Mutating a minibinder against hemerythrin

The target is hemerythrin from Gammaproteobacteria.

Target sequence: MPGSAEKKPLLLLGYDPIDEDHRDFMAIIEDIMGVDNVGFATMFEALLSHTEAHFERENKLMEASGYPAMGEHRGEHARVMGEFKQFHQRVKRGLIPFGRAFVAERLLPWFELHITTMDAALAAHLRASHH

Starting binder sequence: SAARIRYAILIRFLRYVRSVSPFLYAAAKAYAEEAGGVDIRDPDSDPSSLDFEILVEESVAGFEPTLSGRRYRRAKRELERFRRADRRYAN

Predicted starting complex, target first:
């Protein structure tokens, strides 16, 4: 990009395992936005699997560290996974436009807010409570 | 014509869905355009290839996790009215 001195980085929270998961999430998002309908279902499942694993890792970190707001955070994860799985069923039935709208209009905006609010608080807690 | 009436029903359905959930509106609109071949800005679009039954079914299902029970039941009833209206002109 001519004239650019700096790329816009993914927001880093200062806790490497979470930051890495967030980078991987965004990489899949970028790929899925450009994929045709034939490839979309496979990539949607990959995004779901990654997100589920990421939430499980965060849930375990919250439990192990005694995170005071764990209940609220896990509840939000469960809500999002419920929606994600519901739209996965639509994608598996060939209703690809529903999957695309979920990713672009629901999941990504939620993710951007979630990392700057709930995940940021978790990351700060983990840094303070972990060696 | 029947096609024109069905198009009008689709537009009113989409407006209702948008009023309840902008997120599900984006999905329903994309389905109508991609699967149905409908240009929602062109009243001359022929919606006959659109499976309106699937569109209603998936929109109702999409409301369930996002609305309270009372609001969900109301939204479901409204979408069923659109389905009945479309059926009158589908055959």
């Amino acid at each position: 990009m001519p004239g650019s001195a700096e790329k816009k980085p993914l927001l880093l929270l200062g806790y490497d395992p979470i930051d890495e998961d967030h980078r991987d999430f965004m990489a899949i998002i970028e790929d899925i936005m450009g994929v045709d309908n034939v490839g979309f279902a496979t990539m949607f499942e990959a995004l779901l699997s990654h997100t589920e694993a990421h939430f499980e890792r965060e849930n375990k970190l919250m439990e192990a560290s005694g995170y005071p707001a764990m209940g609220e955070h896990r509840g939000e994860h469960a809500r999002v996974m419920g929606e994600f799985k519901q739209f996965h069923q639509r994608v598996k039935r060939g209703l690809i436009p529903f999957g695309r709208a979920f990713v672009a209009e629901r999941l990504l905006p939620w993710f951007e807010l979630h990392i700057t609010t709930m995940d940021a608080a978790l990351a700060a807690h983990l840094r303070a409570s972990h060696h | 014509s029947a096609a024109r009436i069905r198009y009008a029903i689709l537009i009113r359905f989409l407006r209702y869905v948008r009023s309840v959930s902008p997120f599900l509106y984006a999905a329903a609109k994309a389905y109508a355009e991609e699967a149905g071949g409908v240009d929602i800005r062109d009243p001359d679009s022929d919606p006959s290839s659109l499976d309106f039954e699937i569109l209603v079914e998936e929109s109702v299902a999409g409301f369930e996790p996002t609305l309270s029970g009372r609001r969900y039941r109301r939204a479901k009833r409204e979408l069923e009215r659109f389905r009945r209206a479309d059926r009158r002109y589908a055959n």

Every structure here is predicted, and each verdict on binding is computed from those models rather than measured.

1. p.Glu34Arg, in binder helix 2, is predicted to impair binding. The original glutamate rests against target Pro97, whereas the arginine variant cannot be placed on the target with confidence. Repulsion from nearby target Arg100 is a plausible cause. The starting sequence remains the working design.

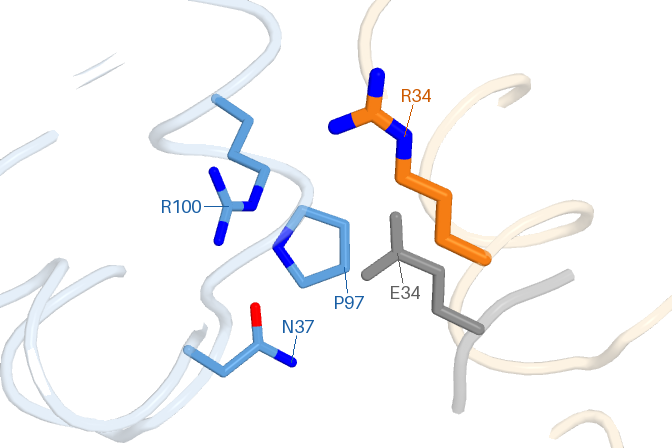
p.Glu34Arg near target Asn37, Pro97 and Arg100, with the old side chain gray, the new one orange and target residues blue. Each close-up shows one of several predicted models, with close polar atoms joined by dashes; the discussion ignores those that don't recur across predictions.

2. For p.Glu58Asp, in helix 3, the predicted effect is negative. Binder Glu58 forms salt bridges with target Arg90 and Arg93, makes a backbone hydrogen bond to Arg90, and lies against target Leu95 and Phe98. Aspartate gives no reliable binding mode. It keeps the charge but is one methylene shorter, so reach probably matters.

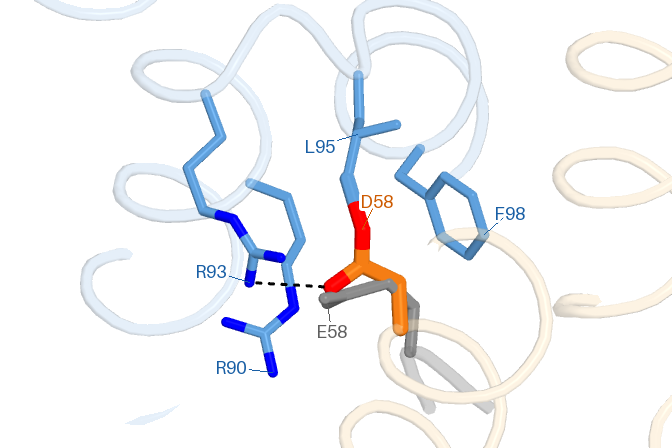
p.Glu58Asp with target Arg90, Arg93, Leu95 and Phe98.

3. p.Tyr31Thr, in helix 2, has a negative predicted effect. The tyrosine covers a nonpolar patch made of target Leu95, Pro97 and Phe98, and with threonine the binder's placement becomes uncertain. A short, beta-branched side chain likely cannot stand in for the broad ring. Tyrosine stays.

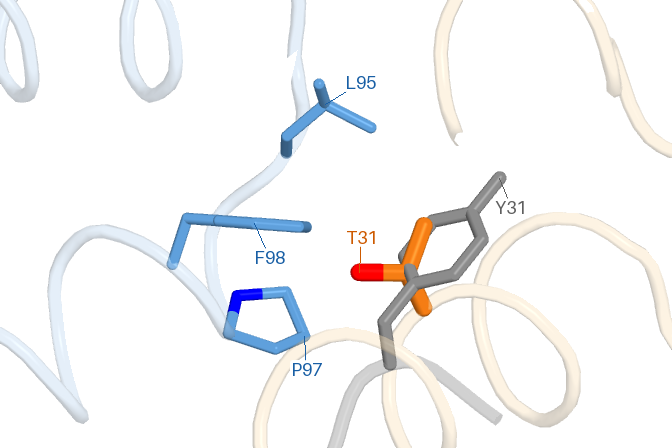
p.Tyr31Thr beside target Leu95, Pro97 and Phe98.

4. p.Ala30Arg, in helix 2, is predicted to improve binding greatly. Alanine only grazes target Pro97, while arginine lies along target Pro97, Arg100 and Ala101. No salt bridge appears, so the gain seems to come from a long side chain covering more surface. Binder Pro65 loses its packing against target Gln86, but the mutation joins the working design.

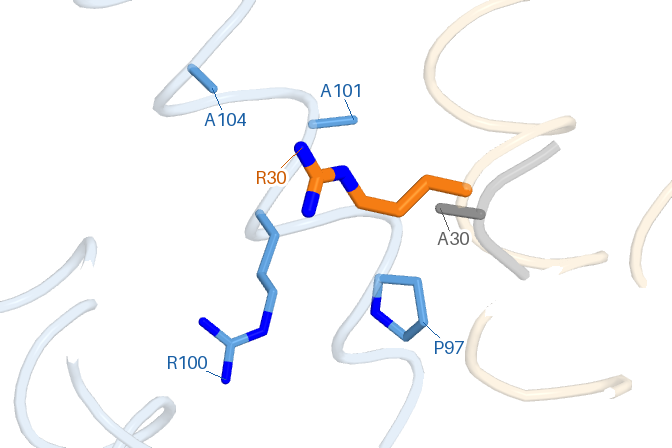
p.Ala30Arg with target Pro97, Arg100, Ala101 and Ala104.

5. With p.Ala27Phe, one turn earlier in helix 2, the predicted effect is strongly negative. The alanine methyl sits against target Phe98, and the phenylalanine variant yields no trustworthy complex. Aromatic neighbours can favor another ring, but here there is probably no room for one.

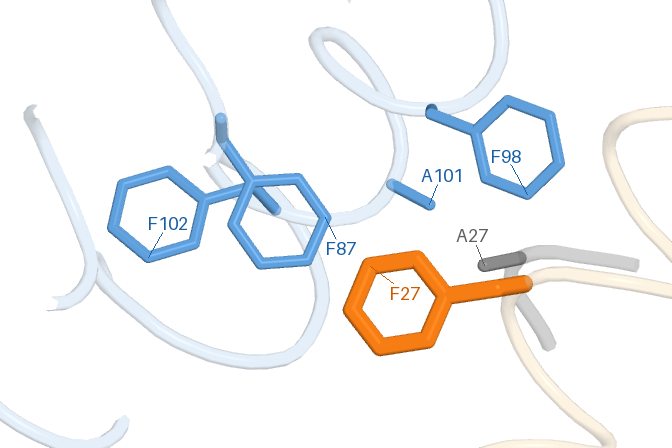
p.Ala27Phe among target Phe87, Phe98, Ala101 and Phe102.

6. p.Ala27Ile, at the same position, is predicted to impair binding severely. Isoleucine keeps the contact with target Phe98 and adds target Phe87 and Ala101, but binder Phe23 comes away from target Phe102. Together with step 5, this suggests that extra bulk wedges the surfaces apart, even when the new residue itself touches more. Alanine is retained.

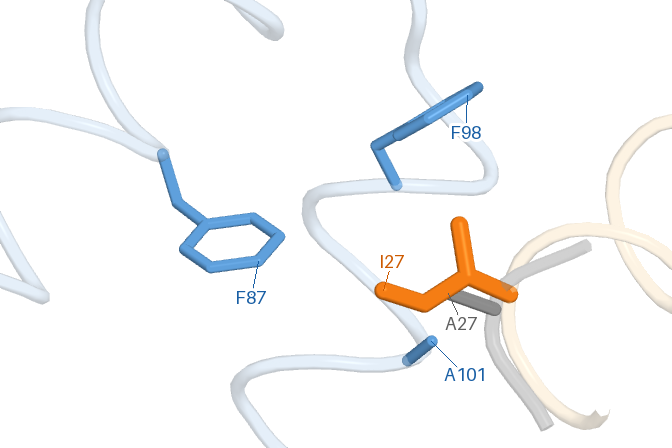
p.Ala27Ile with target Phe87, Phe98 and Ala101.

7. The predicted effect of p.Arg30Thr, in helix 2, is strongly negative. Where arginine spans target Pro97, Arg100 and Ala101, threonine leaves the binder without a dependable docking position. It is presumably too short to cover that surface, and it is also less suited to a helix.

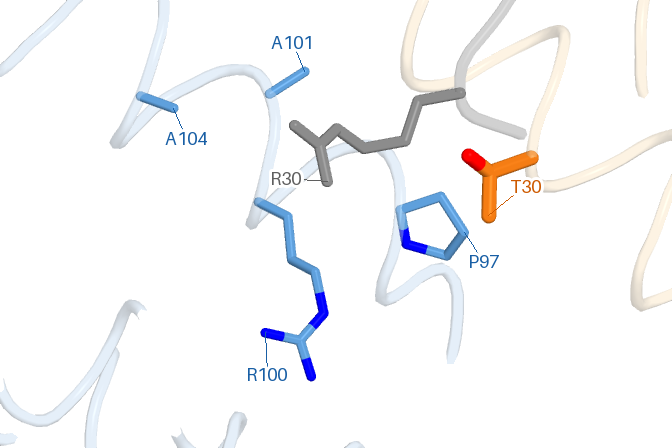
p.Arg30Thr near target Pro97, Arg100, Ala101 and Ala104.

8. p.Gly62Tyr, in helix 3, is predicted to improve binding. Glycine has no consistent partner, whereas tyrosine reaches target Phe87. Covering that ring probably helps, and replacing glycine may also steady the helix. Although binder Ala26 loses contact with target Glu105, the mutation is carried forward alongside binder Arg30.

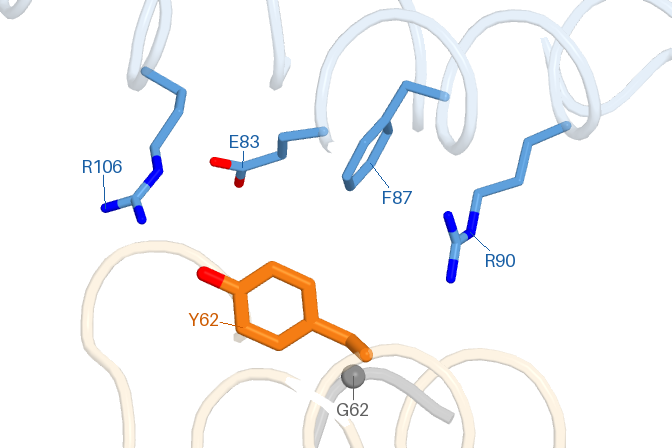
p.Gly62Tyr with target Glu83, Phe87, Arg90 and Arg106.

9. p.Pro65Asn, further along helix 3, leaves predicted binding about the same. Proline just brushes target Gln86, while asparagine presses against it and forms a hydrogen bond. Such a bond may do little more than replace those both groups would make with water. The working design keeps proline.

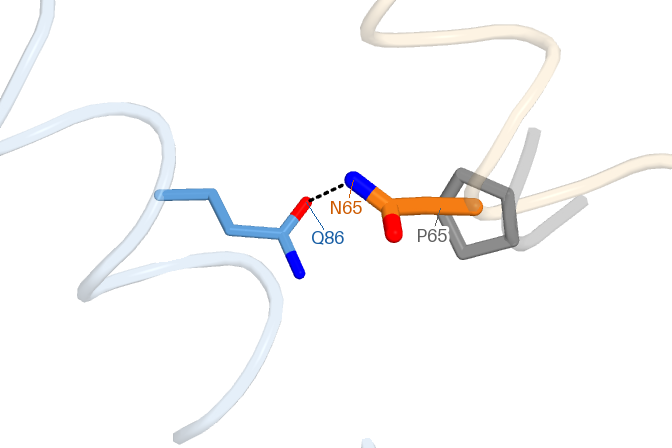
p.Pro65Asn beside target Gln86.

10. For p.Val60Leu, in helix 3, the predicted effect is neutral. Neither valine nor leucine makes a lasting contact with the target, so this conservative exchange appears to leave the interface alone. It is not kept.

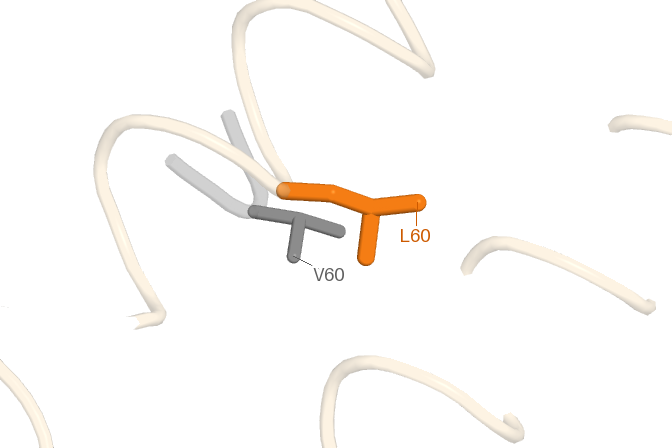
p.Val60Leu, with no target residue close enough to be drawn.

11. p.Leu24Trp, in helix 2, has a positive predicted effect. Leucine touches target Phe87 in the starting complex but has no stable contact in the working design. Tryptophan meets target Phe87 and Phe98, and binder Leu55 now settles against Phe98 too. The large indole plausibly fills a gap beside these rings. The mutation enters the working design.

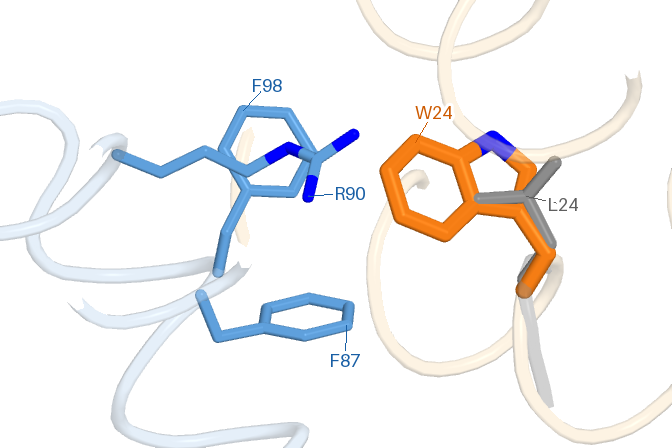
p.Leu24Trp with target Phe87, Arg90 and Phe98.

12. p.Ala61Thr, in helix 3, makes little difference to predicted binding. A marginal contact between alanine and target Arg90 becomes a hydrogen bond from threonine. That arginine already pairs with binder Glu58, so another polar partner may barely repay the cost of shedding water. Alanine stays.

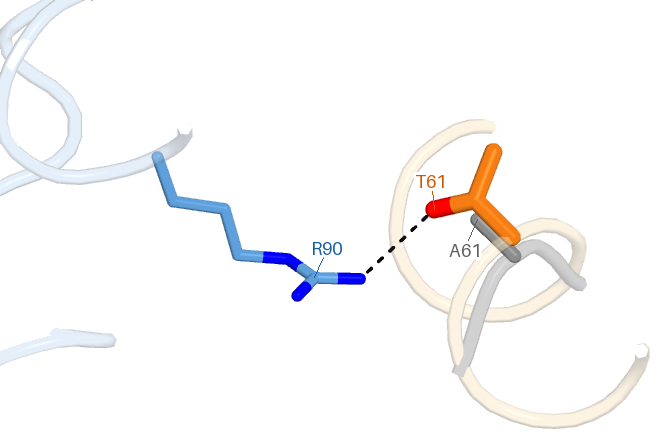
p.Ala61Thr beside target Arg90.

13. p.Arg30Val, in helix 2, is predicted to impair binding. Valine holds on to target Pro97 but misses target Arg100 and Ala101, and binder Phe23 also loses Ala101. A new salt bridge between binder Glu34 and target Arg100 apparently fails to compensate. As with threonine, insufficient length is a likely explanation.

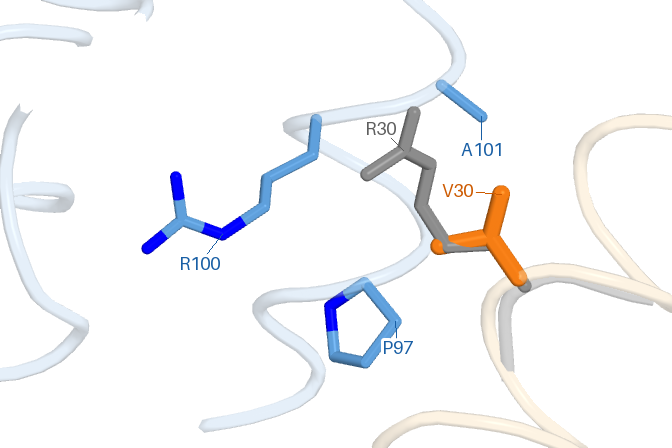
p.Arg30Val with target Pro97, Arg100 and Ala101.

14. With p.Tyr31Phe, in helix 2, predicted binding is essentially unchanged. Both rings lie against target Pro97 and Phe98. Since only the hydroxyl is removed, the ring seems to be the useful part of this residue. The working design retains tyrosine.

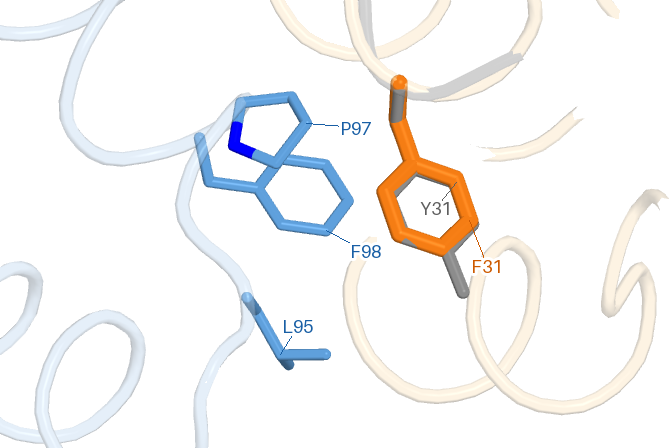
p.Tyr31Phe near target Leu95, Pro97 and Phe98.

15. The predicted effect of p.Arg30Glu, in helix 2, is negative. Glutamate might be expected to pair with target Arg100, yet it contacts only target Pro97 and gives up arginine's packing against target Arg100 and Ala101. Across the variants at this position, reach appears to count for more than an opposite charge.

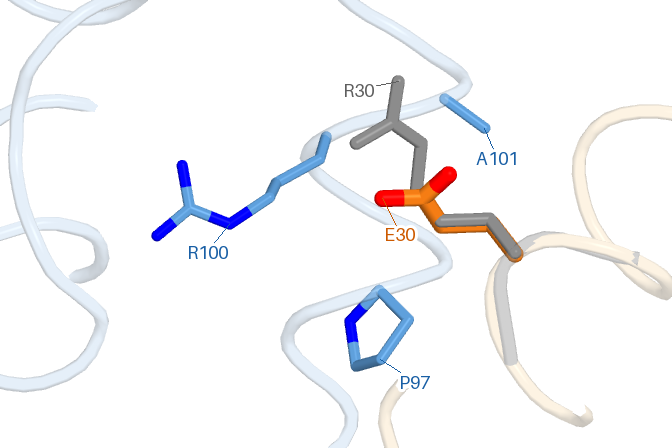
p.Arg30Glu beside target Pro97, Arg100 and Ala101.

16. p.Tyr31Ile, in helix 2, is predicted to impair binding. Isoleucine keeps target Pro97 and Phe98 and adds target Ala101. Binder Arg30 gains a salt bridge to target Glu105, and binder Tyr62 a hydrogen bond to target Arg106. However, binder Phe23, Ala27 and Arg30 lose target Ala101, Phe98 and Pro97, respectively. Trading a flat ring for a branched side chain may shift the helix, at a cost the polar gains do not cover.

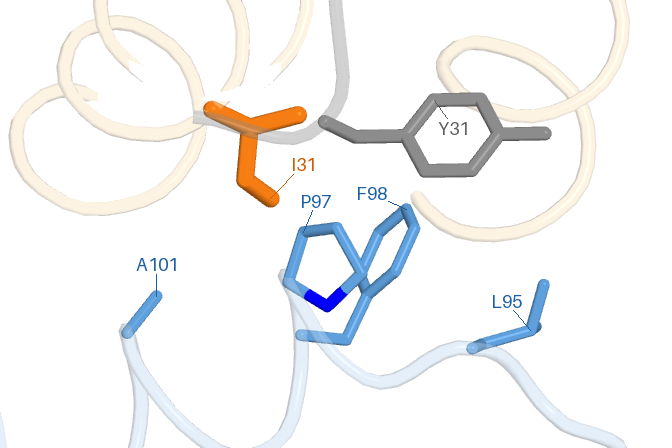
p.Tyr31Ile with target Leu95, Pro97, Phe98 and Ala101.

17. For p.Glu58Lys, in helix 3, the predicted effect is strongly negative. Lysine still lies against target Leu95 and Phe98, but the salt bridges to target Arg90 and Arg93 vanish, and its positive charge sits close to Arg93. Binder Phe23 also loses target Ala101. With the local packing preserved, charge reversal is the likely cause.

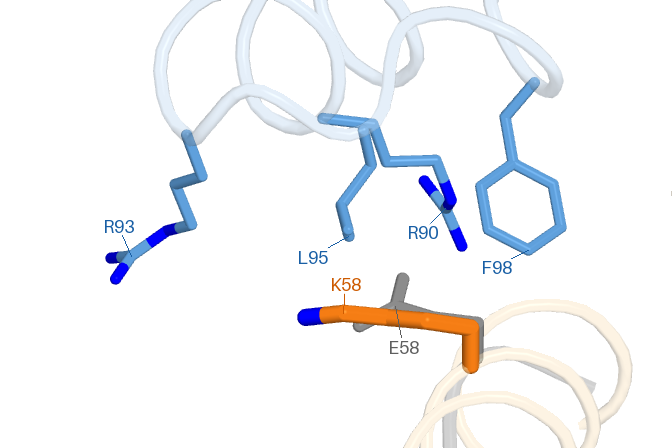
p.Glu58Lys near target Arg90, Arg93, Leu95 and Phe98.

18. p.Pro65Ala, in helix 3, has no appreciable predicted effect. Alanine, like proline, only skims target Gln86. Taken with step 9, this suggests that the position contributes little to the interface, and the mutation is not adopted.

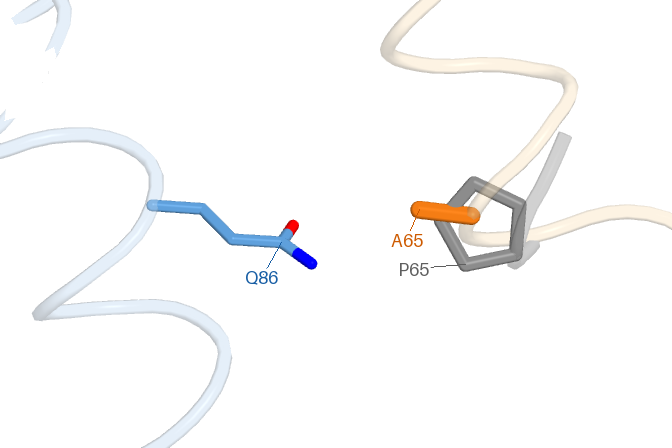
p.Pro65Ala beside target Gln86.

19. p.Leu55Pro, in helix 3, is predicted to impair binding sharply. Leucine's contact with target Phe98 dwindles to a faint touch, and neighbouring binder Ile54 loses target Leu95. Proline lacks the backbone amide hydrogen that a helix relies on, so it probably distorts this stretch as well as removing nonpolar surface. Leucine stays.

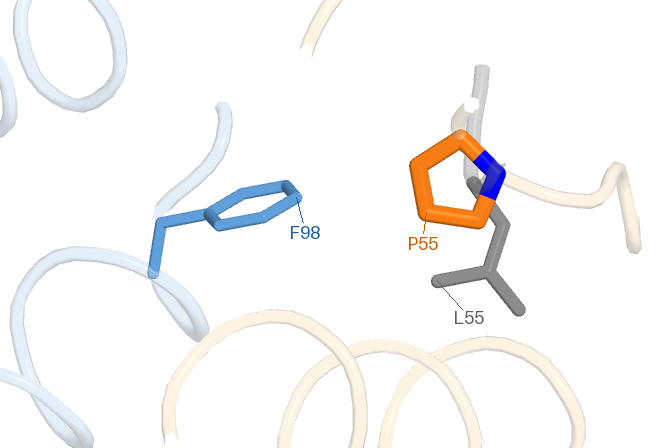
p.Leu55Pro with target Phe98.

The best design overall is the one from step 11, p.Leu24Trp/p.Ala30Arg/p.Gly62Tyr. It is predicted to bind far better than the starting design, and its interface is modelled with confidence.

Final binder sequence: SAARIRYAILIRFLRYVRSVSPFWYAAAKRYAEEAGGVDIRDPDSDPSSLDFEILVEESVAYFEPTLSGRRYRRAKRELERFRRADRRYAN

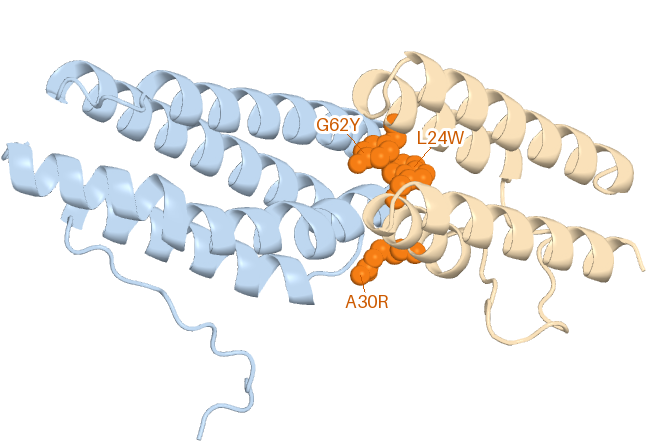
The final complex, with the target pale blue, the binder pale orange and the side chains of p.Leu24Trp/p.Ala30Arg/p.Gly62Tyr as orange spheres.

The predictions favor a binder whose helices 2 and 3 cover the target's nonpolar patch around Phe87, Leu95, Pro97 and Phe98. Aromatic side chains suit much of it: binder Trp24 meets target Phe87 and Phe98, binder Tyr62 meets Phe87, and either tyrosine or phenylalanine at binder position 31 covers Pro97 and Phe98. Binder Ile54 and Leu55 add aliphatic packing against target Leu95 and Phe98. Binder Phe23 touches target Phe87, Ala101, Phe102, Glu105 and Arg106, although no mutation tests it directly.

Elsewhere on the binder, the models prefer a small alanine at 27, a long arginine at 30, and glutamate at 58, which has both the charge and the reach for target Arg90 and Arg93. They disfavor bulk at 27, shorter side chains at 30, loss of the ring at 31, arginine at 34, proline at 55, and aspartate or lysine at 58. Added hydrogen bonds from positions 61 and 65 bring no clear predicted benefit. The computed gains come from larger side chains that reach more target surface while the close fit at 27 and the salt bridges at 58 are preserved.